The target was an antibiotic biosynthesis monooxygenase from Pseudomonadota.

Target sequence: MITEIAEFKIRPEDRTAFLEAINRAAVAFLAKSEGYLGHSIYASQESPGRVVLQVRWASLEAHTVGFRQSPAFAQWREVIGPFFQSPPNVEHFDDVTAP

Starting nanobody (VHH), numbered sequentially along the chain: QWQLVESGGGLVQAGGSLRLSCTASGRTSDRGSRGWYRQTAGNEREWVAFITYKGLPFYADSVKGRFTISRDNAKNTVYLQMNSLKPEDTAVYYCARIRFDPRDDDVYYYWGQGTPVTVSS

The predicted pose of the binder on its target:
């Protein structure tokens, strides 16, 4: 299992529209991808234009090959990408939280 | 060669309705997402509505409940039904095709010419 963390910068005035768009797009495209295990979307308290998406994947390749190279990914990016003020910062993490 | 052709703009009184159309010409099949944007003088283009190829619609808060986007993929056409129009809806309305390019990891816009809409009070 691997955790994807994606950070988006959007205009503060677009915050409500973006949150609706990403939530609906996550259900329609992201959550249907093979190897998807769950997601959370966080809106910053300090910075209204900063939003973080956390996705758990069965493997790194489920995200980087399975989803990112799919037709669903193109639709996902076509929905949320227009809101981006800068390229998203996307990284993958092992969960090292002690039991 | 590939073009977006808008129609349906005009002058209407507040409370009235208009239906905008946007047809993609020069292609027999277009699987791209489409959107409607609007622009007033001195301002950036404002997103209005968006629809995916499979027909999933999205709306800006300012038009939700008043505007409906739809598409007819057989005709390569997207529609914007605008009801309960207000003077603040006055703008030039642009159709756009939004295409994701995996090589650049970015989205690109292809714009129509725009169709003016004026809502008088």
């Amino acid at each position: 299992m691997i955790t994807e963390i994606a950070e988006f910068k959007i205009r503060p005035e677009d915050r409500t529209a973006f949150l609706e768009a990403i939530n609906r797009a996550a259900v329609a495209f992201l959550a249907k991808s093979e190897g998807y295990l769950g997601h959370s979307i966080y809106a910053s308290q300090e910075s209204p234009g900063r939003v973080v998406l956390q996705v758990r994947w069965a493997s790194l390749e489920a995200h980087t090959v399975g989803f990112r190279q799919s037709p669903a990914f193109a639709q996902w990016r076509e929905v949320i990408g227009p809101f981006f003020q800068s390229p998203p910062n996307v990284e993958h993490f092992d969960d090292v939280t002690a039991p | 060669q590939w073009q977006l052709v808008e129609s349906g703009g005009g002058l209407v009184q507040a409370g009235g309705s208009l239906r905008l159309s946007c047809t993609a010409s020069g292609r027999t099949s277009d699987r791209g997402s489409r959107g409607w944007y609007r622009q007033t003088a001195g301002n950036e283009r404002e997103w209005v509505a968006f629809i995916t190829y499979k027909g999933l619609p999205f709306y800006a808060d300012s038009v939700k409940g008043r505007f409906t986007i739809s598409r007819d993929n057989a005709k390569n056409t997207v529609y914007l039904q605008m009801n309960s129009l207000k003077p603040e809806d006055t703008a030039v309305y642009y159709c756009a095709r939004i295409r994701f390019d995996p090589r650049d990891d970015d989205v690109y816009y292809y714009w129509g010419q725009g169709t003016p809409v004026t809502v008088s009070s």

All structures and binding outcomes here were computed predictions, and none was measured experimentally.

## Round 1

T52S/I98N/Y109I scored far below the starting design, which remained the running best. In the binder, CDR2 residue Thr52 had rested against target Phe29, while Ile98 and Tyr109 in CDR3 had met target Glu78 and Pro82. The variant could not be placed reliably. Lost nonpolar surface was a plausible cause, but no single mutation could be blamed.

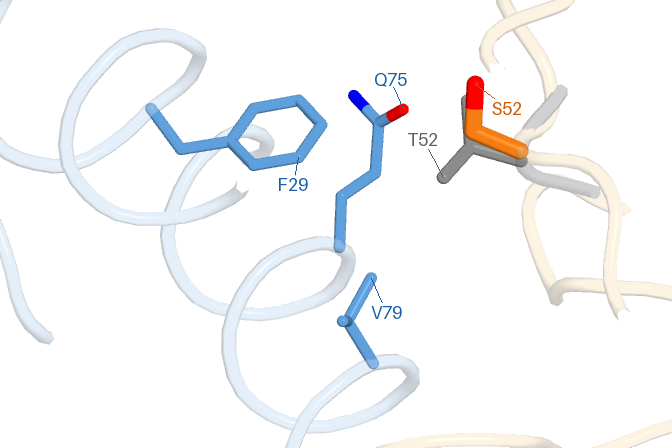
T52S is overlaid on the earlier pose, with the old side chain gray, the new one orange, and target Phe29, Gln75 and Val79 blue. Each close-up shows one of several predicted models, with close polar atoms joined by dashes; a bond that most other predictions lack is treated as absent in the text.

## Round 2

K54A/P102L was predicted to improve binding greatly and became the running best. In CDR2, Lys54 had only grazed target Gln75, whereas Ala54 made a backbone hydrogen bond to it, as did binder Tyr53. Binder Leu56 gained packing against target Arg24, and binder Asp61 no longer sat near the like charge of target Glu20. In CDR3, Leu102 brushed target Arg68, where proline had made no lasting contact. Removing the long lysine may have let CDR2 settle closer, although the two mutations were not tested separately.

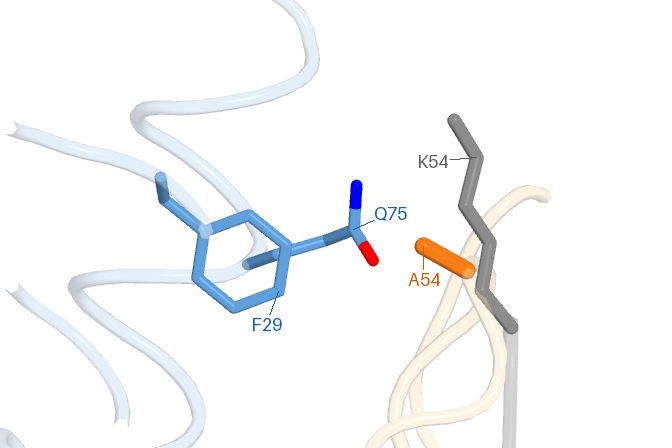
K54A is shown with target Phe29 and Gln75.

## Round 3

Y53F/A54H/L102P was far inferior to the running best by the score and gave no dependable pose. It altered two CDR2 residues with backbone hydrogen bonds to target Gln75 and removed the CDR3 leucine near target Arg68. Since Pro102 had been compatible with the starting pose, the lost hydroxyl or the added histidine ring seemed likelier to have upset the placement.

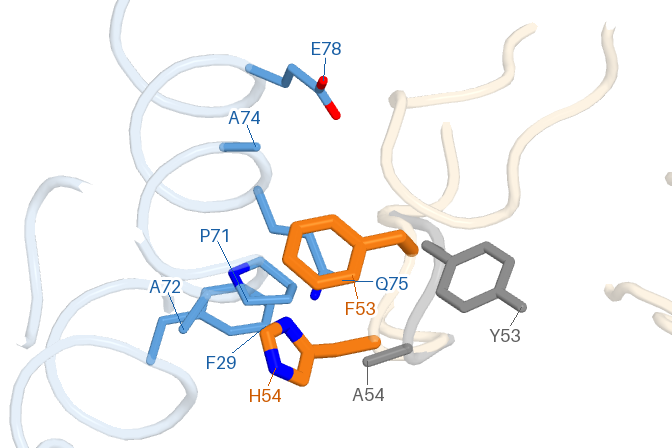
A54H and Y53F are overlaid on the earlier pose near target Phe29, Ala74, Gln75 and Glu78.

## Round 4

The A54Y/I98K variant was expected to be a much weaker binder and was dropped. Binder Ala54 had bonded to target Gln75, and Ile98 had packed against target Glu78. Lysine might in principle pair with that glutamate, but no reliable complex emerged. Losing isoleucine's packing or crowding CDR2 with a ring could each have contributed.

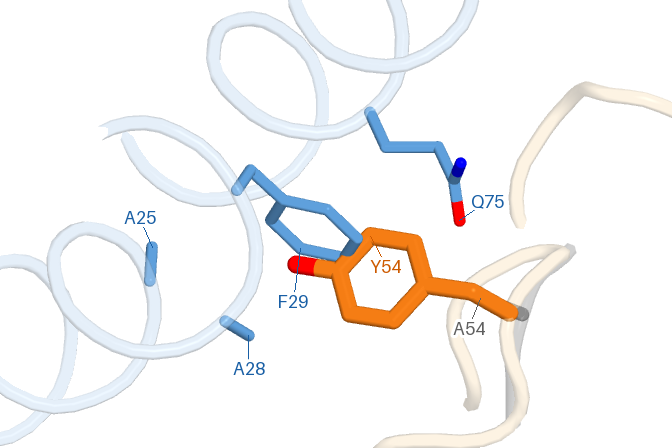
A54Y is superimposed on the earlier pose beside target Ala25, Ala28, Phe29 and Gln75.

## Round 5

F58S alone was predicted to impair binding severely. The ring of Phe58 in CDR2 had lain against target Ala21, Arg24 and Val79, bridging two helical segments. With serine, the binder's position became uncertain, suggesting that a small polar group could not replace this broad nonpolar contact.

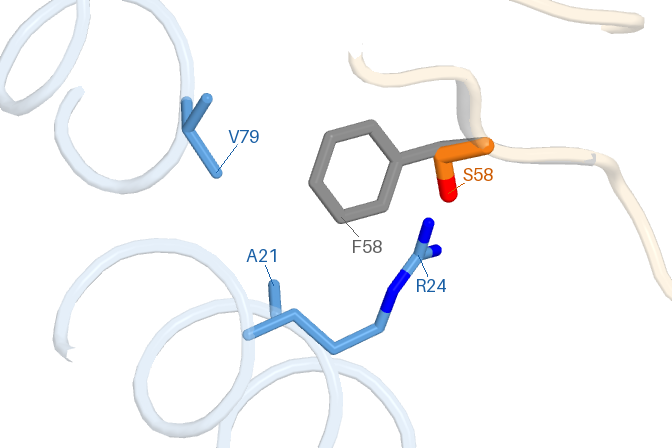
F58S is laid onto the earlier pose with target Ala21, Arg24 and Val79.

## Round 6

A54S/F58Y scored far below the running best. Each mutation added just a hydroxyl to CDR2, one beside target Gln75 and the other at the patch formed by target Ala21, Arg24 and Val79, yet no trustworthy pose resulted. Burying a hydroxyl without a partner is costly, which might have mattered at either site.

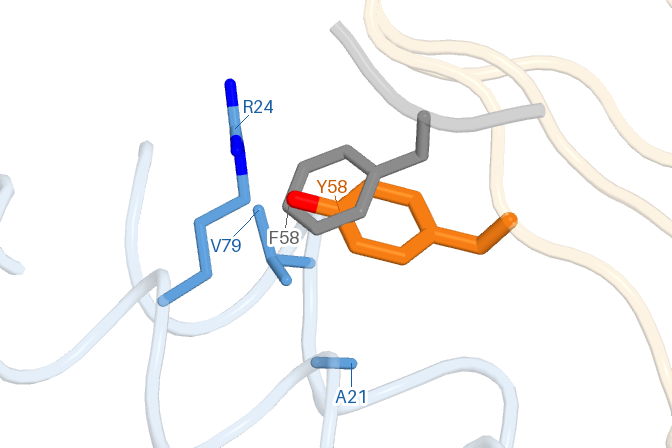
F58Y is shown with target Ala21, Arg24 and Val79.

## Round 7

With T52Q/L56T, the design was expected to be a far weaker binder. In CDR2, Thr52 had packed against target Phe29 and Gln75 and hydrogen-bonded to the latter, while Leu56 had covered target Arg24 and Phe29. The new arrangement was unresolved. A longer glutamine and a shorter, more polar threonine may have spoiled the fit around the target's aromatic ring.

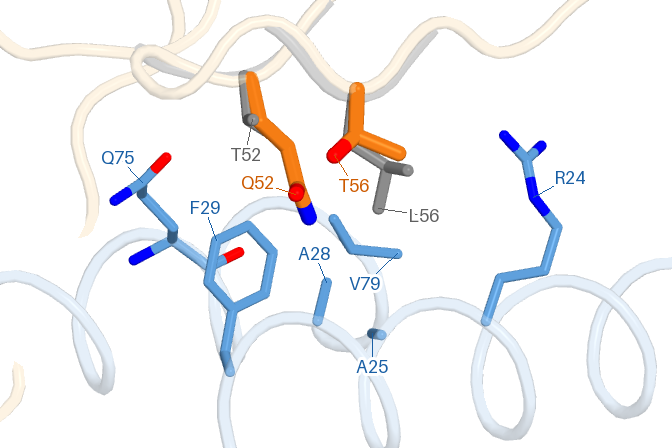
T52Q and L56T are overlaid on the earlier pose near target Arg24, Phe29 and Gln75.

## Round 8

Y109I, in CDR3, was inferior by the score. Isoleucine packed against target Pro82, which tyrosine had touched only lightly, and new contacts included a salt bridge from framework Glu44 to target Arg11. However, binder Tyr53 lost its bond to target Gln75, Leu56 left target Arg24, and Phe58 traded target Ala21 for Ala25. The gains apparently did not repay the disturbance to CDR2.

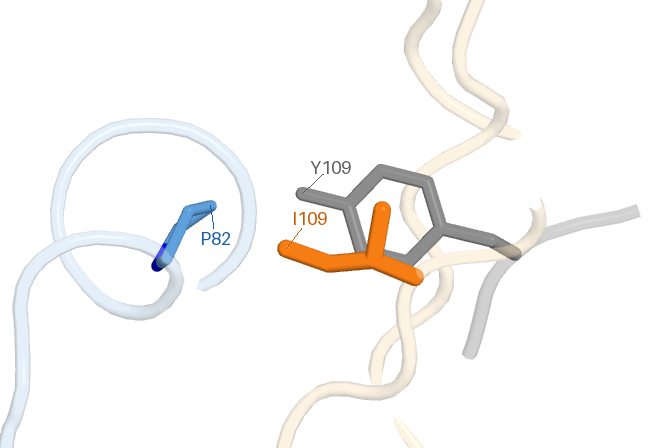
Y109I is shown beside target Pro82.

## Round 9

A54N/F100I/L102Q was predicted to impair binding greatly. Phe100 in CDR3 had packed against target Phe73, Ala74, Arg77 and Glu78, with a backbone hydrogen bond to Glu78. In a shifted pose, Ile100 reached only target Arg77 and Gly81, while Asn54 and Gln102 made glancing contacts. Binder Trp47 and Phe50 found new packing, but Ser33 in CDR1 lost its hold on target Glu78, which probably contributed to the decline.

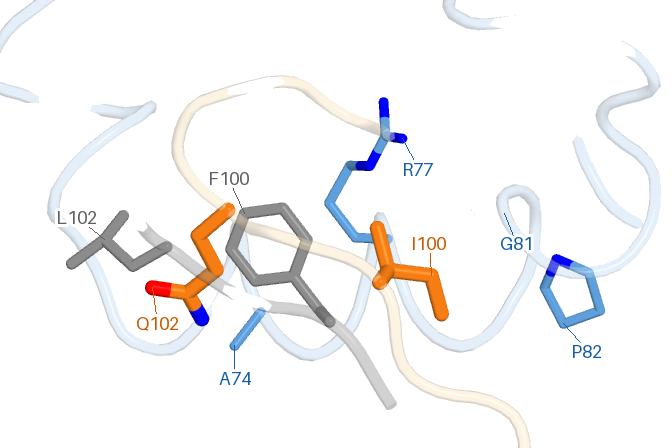
F100I and L102Q are shown with target Ala74, Arg77, Gly81 and Pro82, the old binder laid onto the new pose.

## Round 10

A54T/L56V scored far below the running best and left the binding geometry uncertain. Binder Ala54 had bonded to target Gln75, and Leu56 had reached target Arg24 and Phe29. Both replacements branch next to the backbone, which may have strained CDR2, and valine also has less reach than leucine.

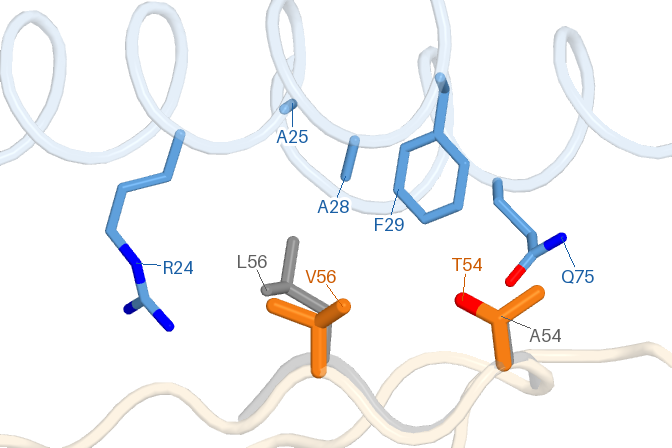
L56V and A54T are superimposed on the earlier pose near target Arg24, Phe29 and Gln75.

## Round 11

By the score, F100V was greatly inferior. Valine kept this CDR3 position hydrophobic, but no convincing pose was found. It was probably too small to replace the ring lying along the target helix from Phe73 to Glu78.

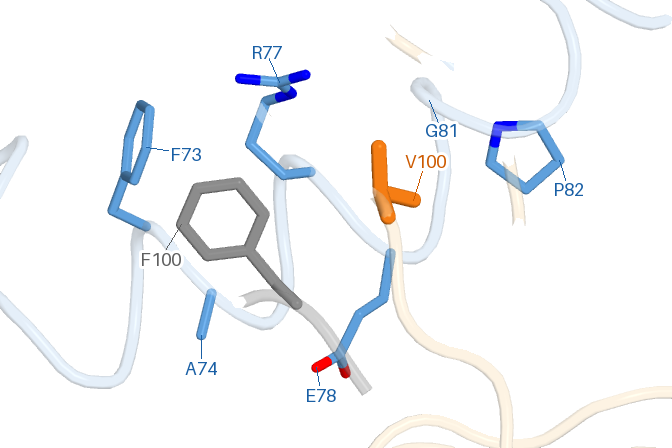
F100V is overlaid on the earlier pose with target Phe73, Ala74, Arg77 and Glu78.

## Round 12

T52H was expected to make a much weaker binder. Threonine had supplied CDR2 with compact packing against target Phe29 and a hydrogen bond to target Gln75, and the histidine variant had no reliable placement. Together with the serine and glutamine variants, this suggested that hydrogen-bonding ability was insufficient without threonine's shape.

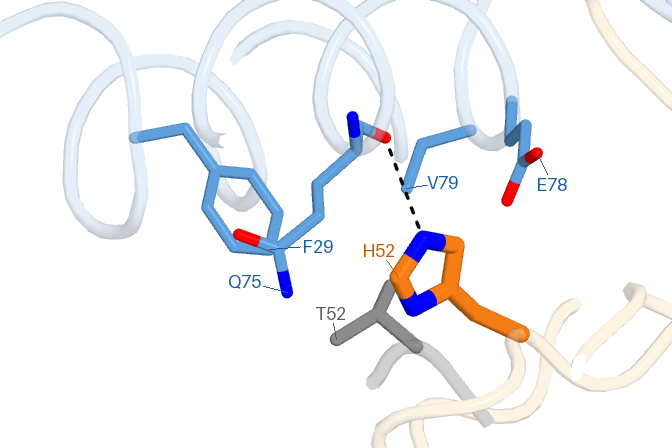
T52H is shown with target Phe29, Gln75, Glu78 and Val79.

## Round 13

F100E was predicted to impair binding sharply, and the complex became ill defined. The mutation removed the CDR3 ring from target Phe73, Ala74, Arg77 and Glu78. Any attraction to Arg77 presumably could not offset the lost packing and a negative charge near Glu78.

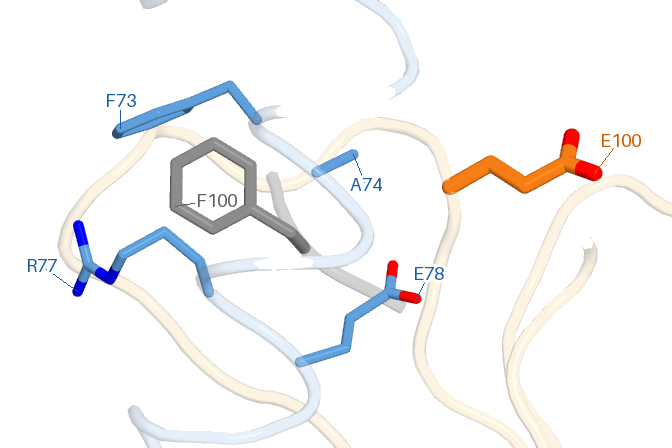
F100E is laid onto the earlier pose beside target Phe73, Ala74, Arg77 and Glu78.

## Round 14

A54Y/R99K scored far below the running best, with no dependable pose. Arg99 in CDR3 had only skimmed target Glu78, and lysine preserved its charge. Suspicion therefore fell on the tyrosine replacing binder Ala54 beside target Gln75, although A54Y was never tested alone.

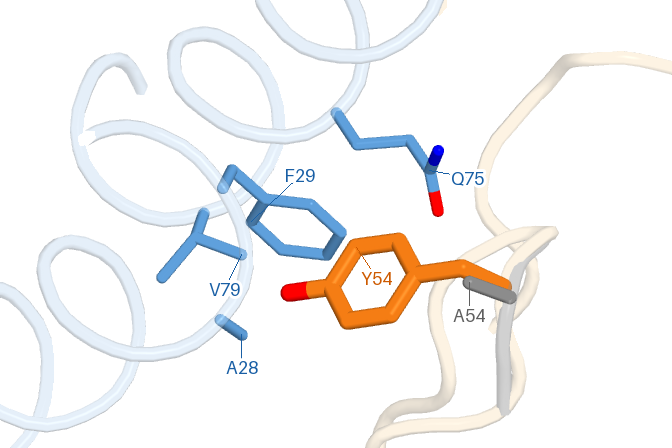
A54Y is overlaid on the earlier pose near target Ala28, Phe29, Gln75 and Val79.

## Round 15

R31T was superior by the score and joined K54A/P102L in the running best. Arg31 in CDR1 had made marginal contact with target Glu78, while threonine had no persistent target contact. The arginine was evidently dispensable, but the contacts did not explain the gain.

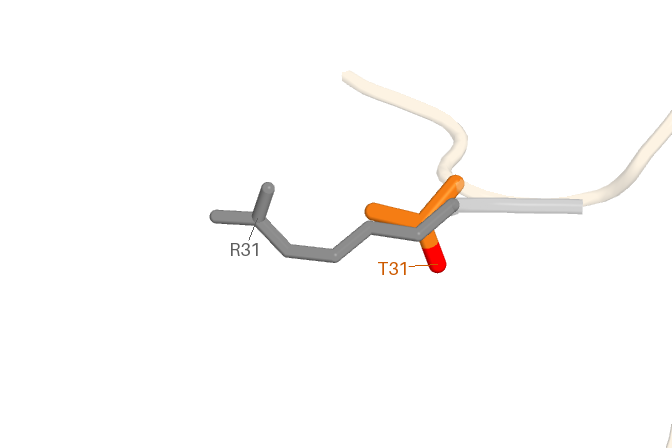
R31T is shown with no target residue close enough to draw.

## Round 16

The F100W variant was expected to be a far weaker binder than the new running best. Tryptophan still met target Arg77 and Glu78, but lost Phe73, Ala74 and the backbone bond to Glu78. The pose shifted: framework Trp47 gained contacts with target Asp14 and Ala17, while binder Ser33 and Phe50 stopped packing against target Glu78. Aromatic character alone seemed insufficient at a site that suited phenylalanine's size and shape.

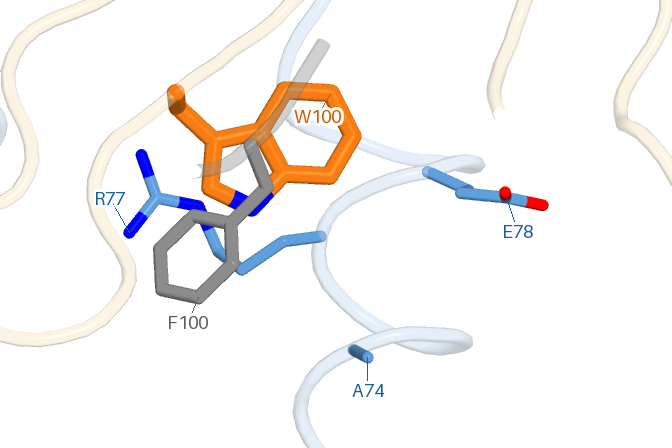
F100W is shown with target Ala74, Arg77 and Glu78, the old binder laid onto the new pose.

## Round 17

S33R/Y53S/F100W scored far below the running best and could not be positioned with confidence. Binder Ser33 had hydrogen-bonded to target Glu78, and Tyr53 to target Gln75. Arginine may have been too long for the serine's place, but F100W had been very damaging alone, so the other mutations' effects remained unclear.

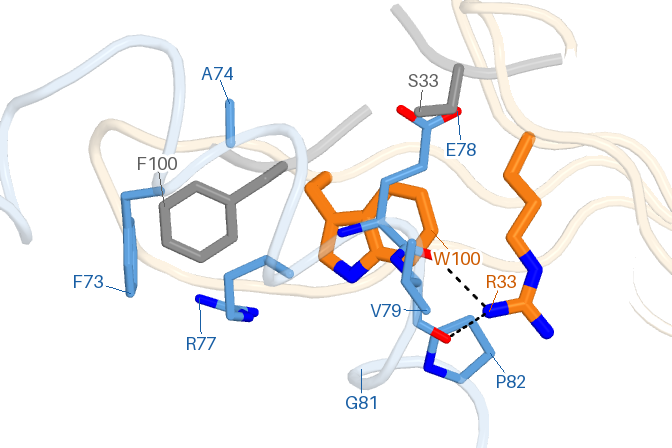
F100W and S33R are shown with target Phe73, Arg77, Glu78 and Val79.

## Round 18

P57A/R103E/D106E was predicted to improve binding, and all three mutations entered the running best. Ala57 in CDR2 kept proline's backbone hydrogen bond to target Arg24. In CDR3, position 103 had no stable target contact before or after, and Glu106 gave up aspartate's faint contact with target Arg77. Binder Asp105 lost a backbone bond to that arginine, and Val107 lost packing against target Glu78 and Pro82. These changes did not account for the improvement.

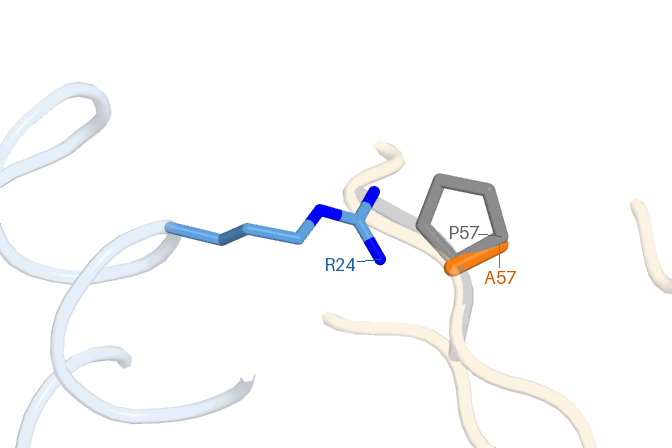
P57A is shown beside target Arg24.

## Round 19

R34I/R99L scored below the running best and was not kept. Position 34, in CDR1, did not engage the target in either form, and Leu99 in CDR3 lost arginine's light contact with target Glu78. Binder Leu102 gained packing against target Phe73 while Tyr109 lost it at target Pro82. Removing two positive charges may have altered how the loops sat.

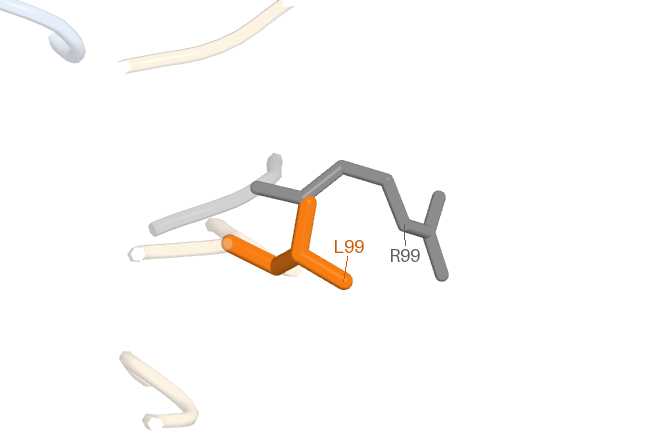
R99L is shown with the old binder laid onto the new pose and no target residue close enough to draw.

## The overall best

The best design came from round 18 and carried R31T/K54A/P57A/P102L/R103E/D106E. It scored far above the start and had a confidently predicted interface.

Final sequence: QWQLVESGGGLVQAGGSLRLSCTASGRTSDTGSRGWYRQTAGNEREWVAFITYAGLAFYADSVKGRFTISRDNAKNTVYLQMNSLKPEDTAVYYCARIRFDLEDDEVYYYWGQGTPVTVSS

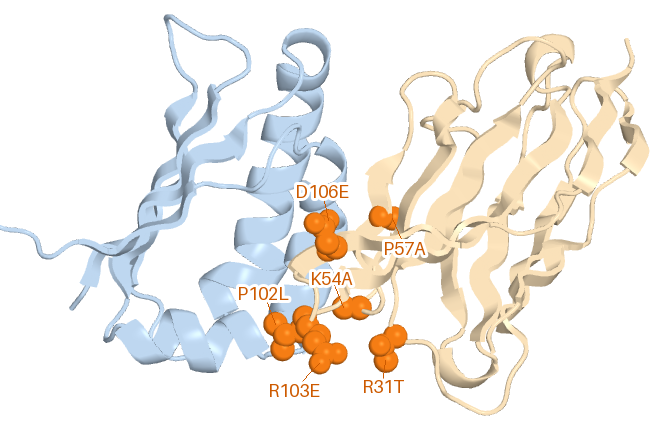
The whole final complex is shown with the target pale blue, the binder pale orange, and side chains that differ from the start as orange spheres.

## What the predictions favored

The predictions favored a close fit of CDR2 and CDR3 to the target's helices. Single mutations gave the clearest support to three binder residues: Phe100 along target Phe73, Ala74, Arg77 and Glu78; Phe58 across target Ala21, Arg24 and Val79; and the compact, hydrogen-bonding Thr52 at target Phe29 and Gln75. Tyrosine was also preferred to isoleucine at binder position 109, beside target Pro82.

In the best model, binder Ser33 hydrogen-bonded to target Glu78, with the nonpolar Phe50 and Ile98 packed around that glutamate. Binder Tyr53 and a small Ala54 made backbone hydrogen bonds to target Gln75, as Ala57 did to target Arg24. Binder Leu56 covered target Arg24 and Phe29, Leu102 met target Gln69, and the acidic Asp105 formed salt bridges with target Arg68 and Arg77. These preferences were less certain, since they rested on contacts or combined mutations.

The predictions argued against smaller, larger or charged replacements for binder Phe100, serine at 58 and histidine at 52. Every combination that replaced Ala54 fared poorly, as did those that shortened Leu56 or put a positive charge at 33 or 98. What they favored was changing residues with light, backbone-mediated or no target contact while preserving the aromatic packing and the hydrogen bonds to target Gln75 and Glu78.